Target, UPF0102 protein Dace_0903 from bacteria: MTQQRLTLGRWGEQQAADYLRRRLYRIVTCNYRCHYGEIDLIVRRGKTLAFVEVKTRKSRCYGTPQEAVTPRKQQQIIATAQHYLTTQQPSTQTVRFDVIAINVDGDKTQINHIVDAFELH

Starting antibody Fv: VH: EVQLVQSGAEVKKPGESLKISCRGSGYTDTPVLLGWVRQMPGKGLEWMGIIFLFDSAARYSPSFQGQVTISADKSINTAYLQWSSLKASDTAMYYCARVVPNIKLLTLRLDYWGQGTLVTVSS VL: DIQMTQSPSSLSASVGDRVTITCRASQSIGKGVNWYQQKPGKTPKLLIYAANKLQSGVPSRFSGSGSGTDFTLTISSLQPEDFATYYCQQGRVGSPGSFGQGTKVEIK

In silico complex, binder last:
Amino acid sequence: MTQQRLTLGRWGEQQAADYLRRRLYRIVTCNYRCHYGEIDLIVRRGKTLAFVEVKTRKSRCYGTPQEAVTPRKQQQIIATAQHYLTTQQPSTQTVRFDVIAINVDGDKTQINHIVDAFELH
Amino acid sequence: EVQLVQSGAEVKKPGESLKISCRGSGYTDTPVLLGWVRQMPGKGLEWMGIIFLFDSAARYSPSFQGQVTISADKSINTAYLQWSSLKASDTAMYYCARVVPNIKLLTLRLDYWGQGTLVTVSS
Amino acid sequence: DIQMTQSPSSLSASVGDRVTITCRASQSIGKGVNWYQQKPGKTPKLLIYAANKLQSGVPSRFSGSGSGTDFTLTISSLQPEDFATYYCQQGRVGSPGSFGQGTKVEIK
Repeated sequence: MTQQRLTLGRWGEQQAADYLRRRLYRIVTCNYRCHYGEIDLIVRRGKTLAFVEVKTRKSRCYGTPQEAVTPRKQQQIIATAQHYLTTQQPSTQTVRFDVIAINVDGDKTQINHIVDAFELH
Repeated sequence: EVQLVQSGAEVKKPGESLKISCRGSGYTDTPVLLGWVRQMPGKGLEWMGIIFLFDSAARYSPSFQGQVTISADKSINTAYLQWSSLKASDTAMYYCARVVPNIKLLTLRLDYWGQGTLVTVSS
Repeated sequence: DIQMTQSPSSLSASVGDRVTITCRASQSIGKGVNWYQQKPGKTPKLLIYAANKLQSGVPSRFSGSGSGTDFTLTISSLQPEDFATYYCQQGRVGSPGSFGQGTKVEIK
């Protein structure tokens, strides 16, 4: 049934993908990688293409997951998205960078979708 | 300051091969994208293609796909435009330019241009 | 591919004139238009990007407008150094591209 060997990260990406599908996003690509970095999920809804970073953790102390993406990681995600857009030529009107934070506390899973999570210059 | 220096003018015969270069300096920490633009004598500008200097990922305009090769050597910050067999119709000025994306606005621009390389192919 | 059609192909104007050049894209490109100036025998120079943003060092008499399919370059008061050929370019990320055929601005 459930694969015992799934990492928490891979399981979290599955949860994020299912969460987004239920909200009418189409999954375009998982785990896009180039020299500059990687993007966990690339999804589309309507004319918007979203580049999604998934953060999963087991919390026991605070109940508040760390949702921030470091400036360095943001730069890597941006460069990777630029590579995707230039090489794959998707039809889109807008792009967005999101974070999905998943906190697992025993049996309970909390998903927080942070739309438009970091600024671009 | 970004500078793009192209290799010198070439006079060639039909059937010969050719590789011209565009060497950049003054780059910052951003991904470096270079583009090639052709201008035939008395004509307008024509987009040829783009390359990511660091991983040599290239993309061609449809009318140039299979007609030229765009390549790069990141160790010397250089992009190349290459023909295996030149034709008289390849006589043109060839420019390289730095391609600058703004991903949030979904725009690209060519903000710094090389001086051009004149290629003359005649018998 | 997205086609860019410039109009007019040439025009004659005097110093001090207001000059307008138009560019039409075959499909919507949002604000993904760039404008370049090329003087005879010289390398092209970027003037306007993202339809209406002025490149650093370019005089404020140059302006751009439009979105979608219809774009305009305006020179509010033509100067002697502005006699050149002007090109629009489809500058949308992911499909960098085609240039218009150019508009030659000549002395009347």

The site centred on a target helix bearing Ala79, Gln82, His83, Leu85 and Thr86. It extended to the His35–Tyr36 loop, the loop and strand from Gln89 to Phe97, and Leu120. Antibody residues carry the prefix H: (heavy) or L: (light), target residues have none, and numbering is sequential along each chain. All structures and outcomes were computed, so each verdict reflects a predicted interface score rather than a measured affinity.

In the starting model, CDR-H1 and CDR-H2 lay against the helix and the Tyr36 loop. CDR-H3 reached from the helix to the strand, and CDR-L3 formed hydrogen bonds with Gln89 and the Thr92 backbone.

L:Gly30Tyr, in CDR-L1, scored above the start and became the working design. Glycine had made no stable contact, whereas the tyrosine rested against Gln93. L:Arg92 also gained a hydrogen bond to the Gln93 backbone, while H:Arg59 lost its bond to the Thr87 backbone. The ring probably helped by covering more of this loop.

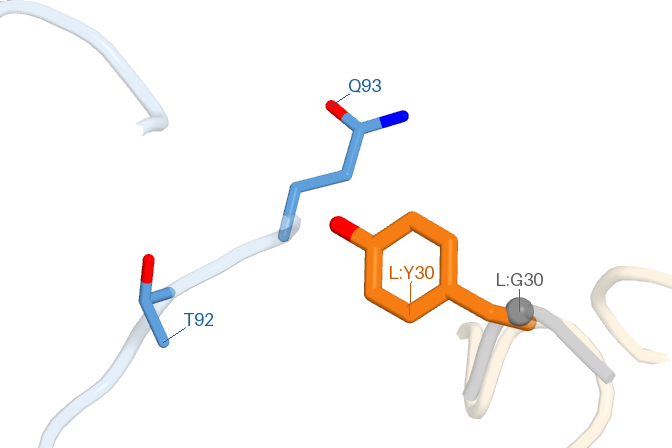
L:Gly30Tyr beside Thr92 and Gln93, with the old side chain in gray, the new one in orange and target residues in blue. Dashes in these pictures mark polar contacts in a single prediction; the text counts only contacts that most of the models share.

L:Gly94Ser, in CDR-L3, scored level with the working design and was not kept. Serine preserved the bond from its backbone to Gln89, nestled against Gln89 and Pro90, and hydrogen-bonded to the Pro90 backbone. The loss of the bond between L:Arg92 and Gln93 may have offset these gains.

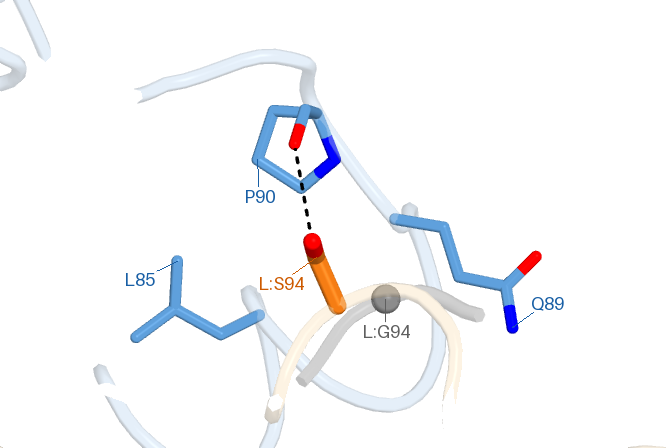
L:Gly94Ser with Leu85, Gln89 and Pro90.

H:Asn102Thr, in CDR-H3, was predicted to be harmful and was dropped. Asparagine had only grazed His121, and threonine made no lasting contact. L:Arg92 again lost its bond to Gln93. A side chain branched at the beta carbon may have shifted the loop, although the contacts did not establish this.

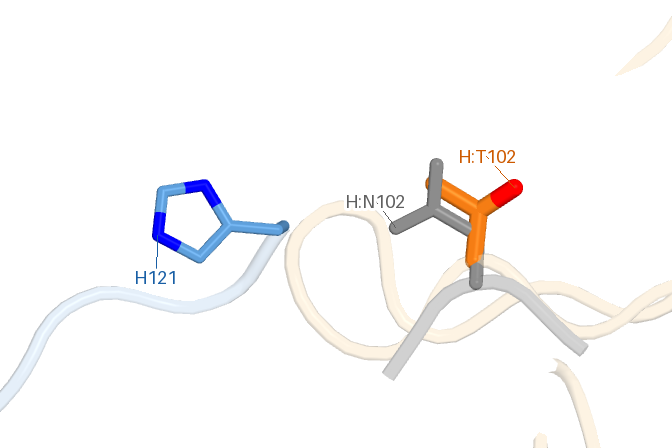
H:Asn102Thr near His121.

The CDR-H1 variant H:Pro31Val was superior by the score and was carried forward. Valine touched Tyr36 and Ala79, just as proline had, and L:Gly94 lost its hydrogen bond to Gln89. The contacts therefore did not explain the gain. Valine may have fitted this nonpolar patch better, or freed the backbone from the constraint of the proline ring.

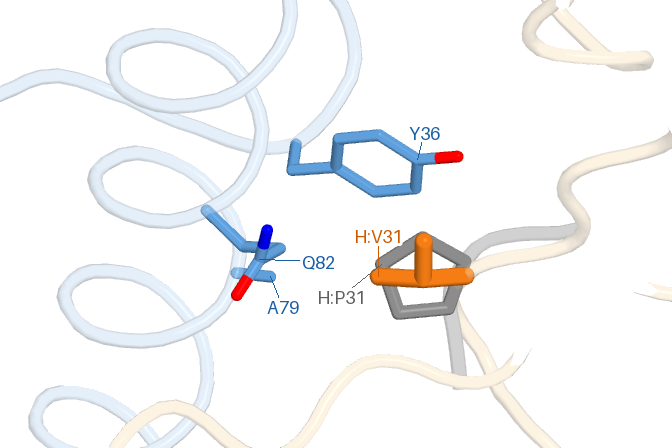
H:Pro31Val with Tyr36, Ala79 and Gln82.

The reversion L:Tyr30Gly scored below the working design, so tyrosine stayed. Contact with Gln93 disappeared with no other change in contacts, supporting the view that the ring itself contributed.

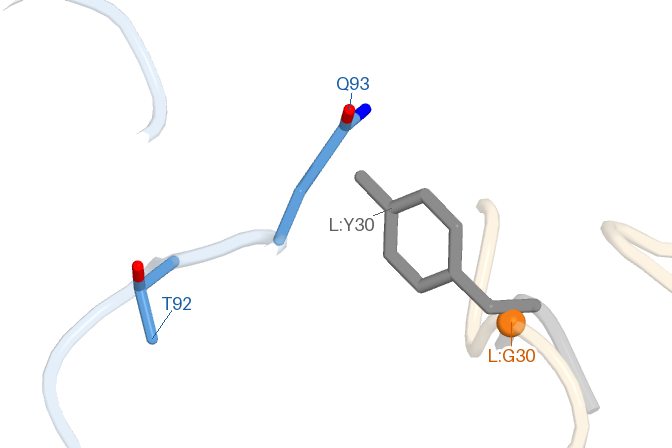
L:Tyr30Gly beside Thr92 and Gln93.

L:Arg92Val, in CDR-L3, scored far below the working design and was rejected. Arginine had hydrogen-bonded to the backbone of Thr92 and Gln93, whereas valine found no stable partner. H:Leu106 gained contact with Gln93, and H:Ile103 lost contact with Ile78. Backbone carbonyls in a loop suit a long hydrogen-bond donor, a role that valine's short, nonpolar side chain cannot fill.

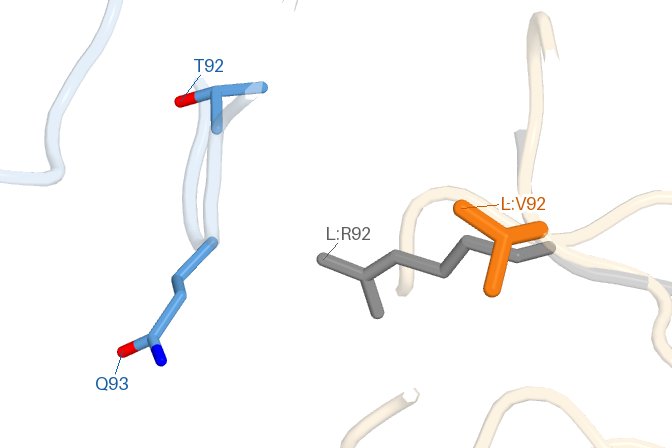
L:Arg92Val with target Thr92 and Gln93.

H:Thr30Ile, in CDR-H1, was predicted to be helpful and joined the working design. Threonine had merely brushed Tyr36, while isoleucine settled against Ala79 on the helix. Covering the alanine methyl group with a larger hydrophobic side chain apparently outweighed the loss of the bond from L:Arg92 to Thr92.

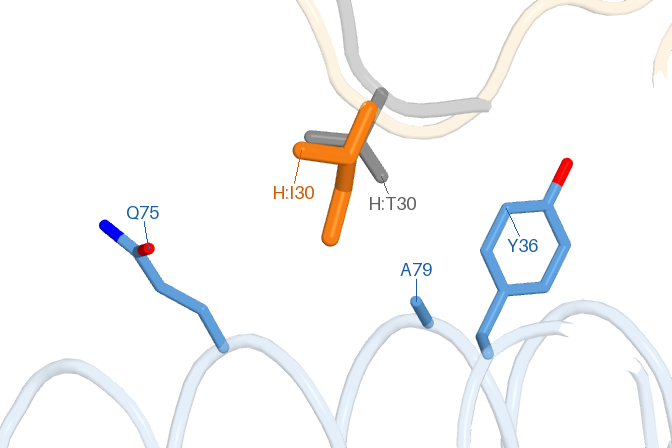
H:Thr30Ile with Tyr36, Gln75 and Ala79.

L:Tyr30Trp was inferior by the score and was set aside. Tryptophan lay against Gln93 as tyrosine had, and hydrogen bonds returned from H:Arg59 to Gln89 and from L:Arg92 to Thr92. These changes left the decline unexplained, though the bulkier indole may have fitted the polar loop less well.

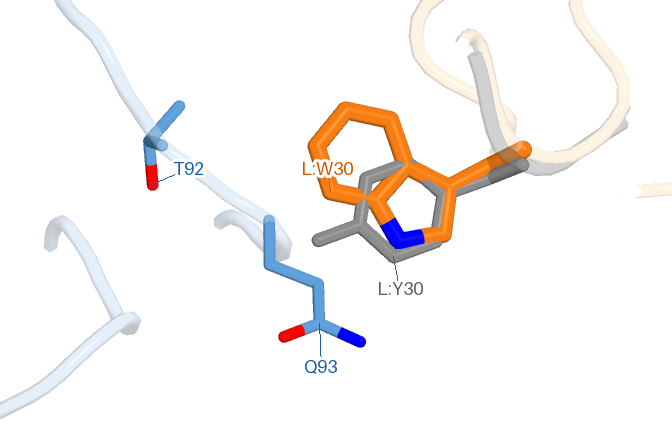
L:Tyr30Trp beside Thr92 and Gln93.

The CDR-H1 mutation H:Leu33Ile was predicted to be very harmful, and leucine was retained. Neither residue made sustained contact with the target. Elsewhere, H:Ile30 left Ala79 and L:Gly94 lost a backbone hydrogen bond to Thr86, while H:Arg59, L:Arg92 and L:Val93 gained contacts with Gln89, Thr92 and Leu85, respectively. The effect was probably indirect, through altered packing beneath the antibody's loops.

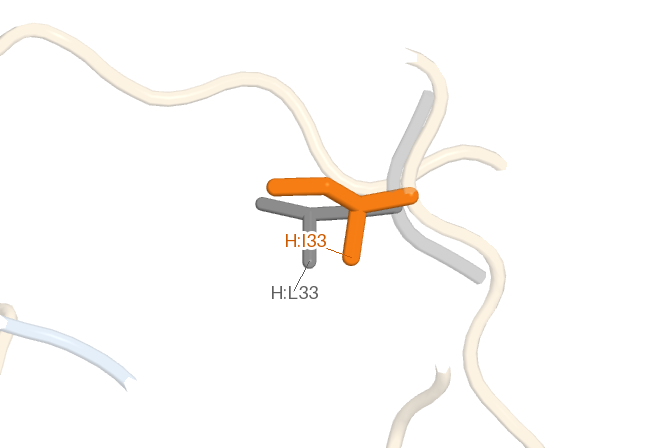
H:Leu33Ile, with no target residue close enough to be drawn.

With H:Arg59Leu, in CDR-H2, the variant scored below the working design and was discarded. Arginine had only skirted Thr86, Thr87 and Gln89. Leucine leaned on Gln89, and L:Arg92 regained its bond to Thr92. Despite the closer contact, a hydrophobic side chain may have suited this polar edge less well than a flexible, charged one.

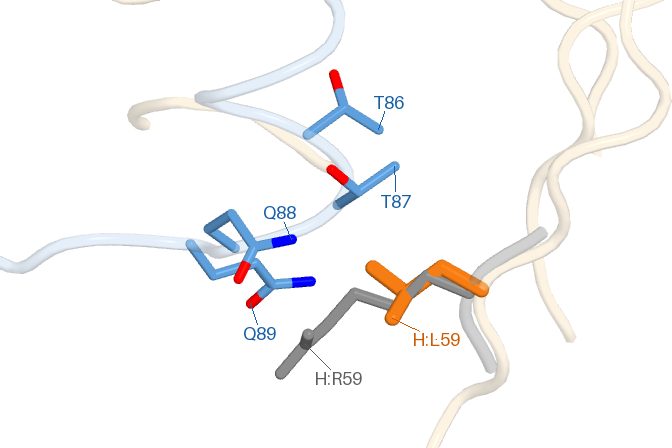
H:Arg59Leu with Thr86, Thr87, Gln88 and Gln89.

L:Arg92Ala was far inferior by the score and was not adopted. The hydrogen bond to the Gln93 backbone vanished, and alanine made no stable contact. L:Tyr30 also parted from Gln93, although L:Val93 gained contact with Leu85. Together with the valine result, this pointed to the loss of arginine's reach and hydrogen bonding as the likely cause.

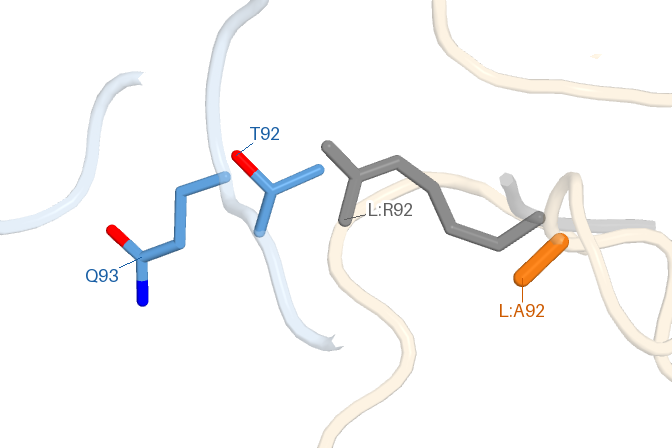
L:Arg92Ala with target Thr92 and Gln93.

H:Ile30Gly was predicted to be harmful, so isoleucine remained. Glycine gave up Ala79 and only grazed Tyr36, and H:Ile103 lost Ile78. New contacts from H:Ala57 to His83, H:Arg59 to Gln89 and L:Arg92 to Thr92 did not compensate. Both glycine and threonine had now fared worse than isoleucine, consistent with a benefit from hydrophobic bulk at Ala79.

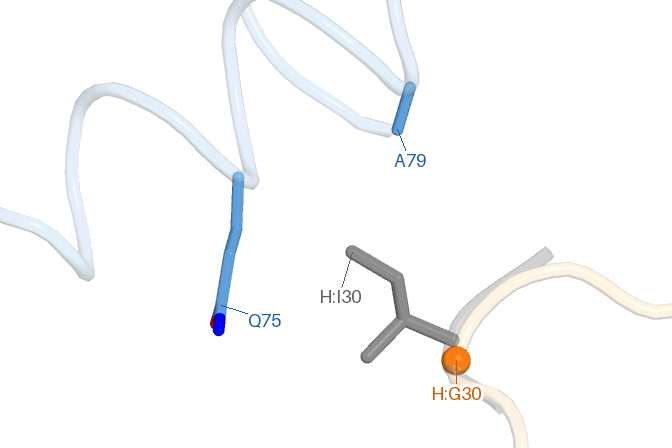
H:Ile30Gly near Gln75 and Ala79.

H:Asp55Tyr, in CDR-H2, scored far below the working design and was dropped. Aspartate had touched His35 and hydrogen-bonded to His83. Tyrosine spread across Cys34, His35, Tyr36 and His83 but lacked that bond. H:Ile103 lost Ile78, L:Val93 gained Leu85, and the L:Arg92 bond moved from Gln93 to Thr92. A compact carboxylate seemed to suit these histidines better than a broad aromatic surface.

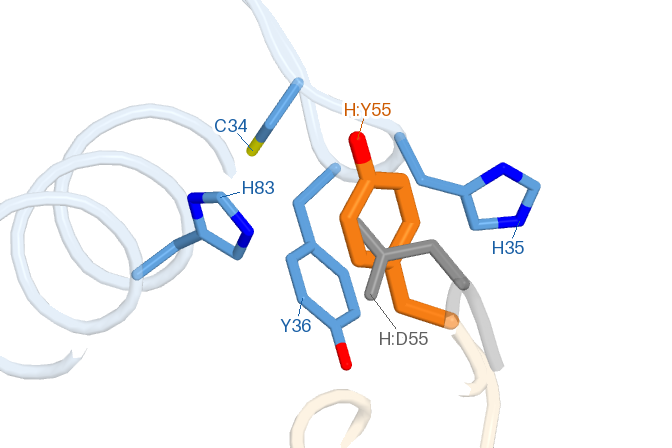
H:Asp55Tyr with Cys34, His35, Tyr36 and His83.

The neighbouring mutation H:Phe54Lys was predicted to be harmless but brought no gain, and phenylalanine stayed. Lysine kept the contact with His35 and added Tyr36, while H:Ile30 shifted from Ala79 to Tyr36. Lysine's aliphatic stem may have stood in for the ring, suggesting that aromaticity was dispensable here.

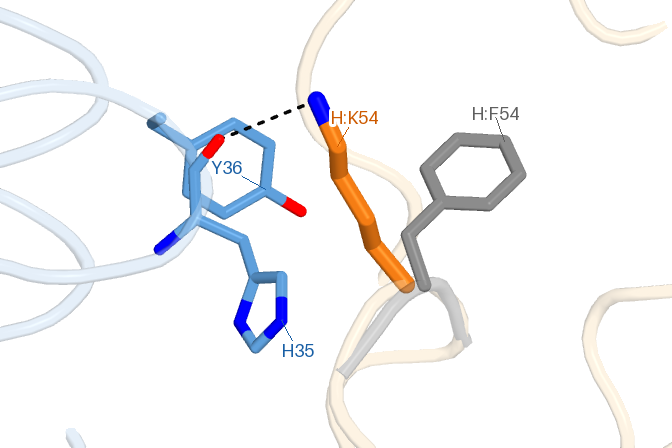
H:Phe54Lys beside His35 and Tyr36.

L:Gly94Asp was far inferior by the score, and glycine was kept. The bond from the glycine backbone to Thr86 gave way to contact with Gln89 and hydrogen bonds to the backbone of Ser91 and Thr92. H:Phe52 gained Thr87 and H:Leu106 gained Thr92, but H:Ile103 lost Ile78 and L:Arg92 switched from Gln93 to Thr92. Since serine had been tolerated earlier, the penalty may have come from partly burying a charge or from rearranging the surrounding contacts.

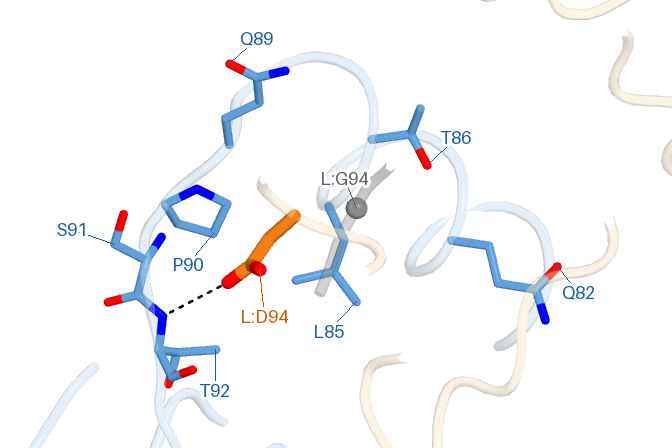
L:Gly94Asp with nearby residues including Thr86, Gln89, Ser91 and Thr92.

The best design overall, H:Thr30Ile/H:Pro31Val/L:Gly30Tyr, scored far above the start and had a confidently predicted interface. Its sequence was: VH: EVQLVQSGAEVKKPGESLKISCRGSGYTDIVVLLGWVRQMPGKGLEWMGIIFLFDSAARYSPSFQGQVTISADKSINTAYLQWSSLKASDTAMYYCARVVPNIKLLTLRLDYWGQGTLVTVSS VL: DIQMTQSPSSLSASVGDRVTITCRASQSIYKGVNWYQQKPGKTPKLLIYAANKLQSGVPSRFSGSGSGTDFTLTISSLQPEDFATYYCQQGRVGSPGSFGQGTKVEIK

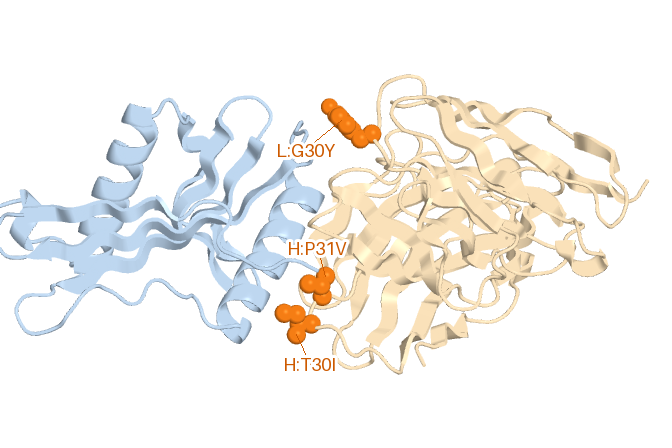
The final complex, with the target in pale blue, the antibody in pale orange and the side chains of H:Thr30Ile/H:Pro31Val/L:Gly30Tyr as orange spheres.

Overall, the predictions favored hydrophobic cover on the helix, with specific polar contacts beside it. Aliphatic side chains were preferred at H:30 and H:31, over Ala79 and Tyr36. H:Ile103 spanned Ile78, Ala81, Gln82, Leu85 and Phe97, with further contacts from H:Ile50, H:Phe52, H:Pro101, H:Lys104 and H:Leu106, although none of these was varied. Around Gln93, the score favored tyrosine over glycine or tryptophan at L:30, and strongly favored arginine at L:92 as a donor to the target backbone. It preferred aspartate at H:55 beside His83, accepted phenylalanine or lysine at H:54, and accepted small, neutral glycine or serine at L:94.

The predictions argued against short nonpolar residues at L:92, tyrosine at H:55, aspartate at L:94 and leucine at H:59. They also disfavored the beta-branched replacements at H:33 and H:102, positions with little or no direct contact. Added contacts did not reliably raise the score, particularly when they displaced an existing hydrogen bond.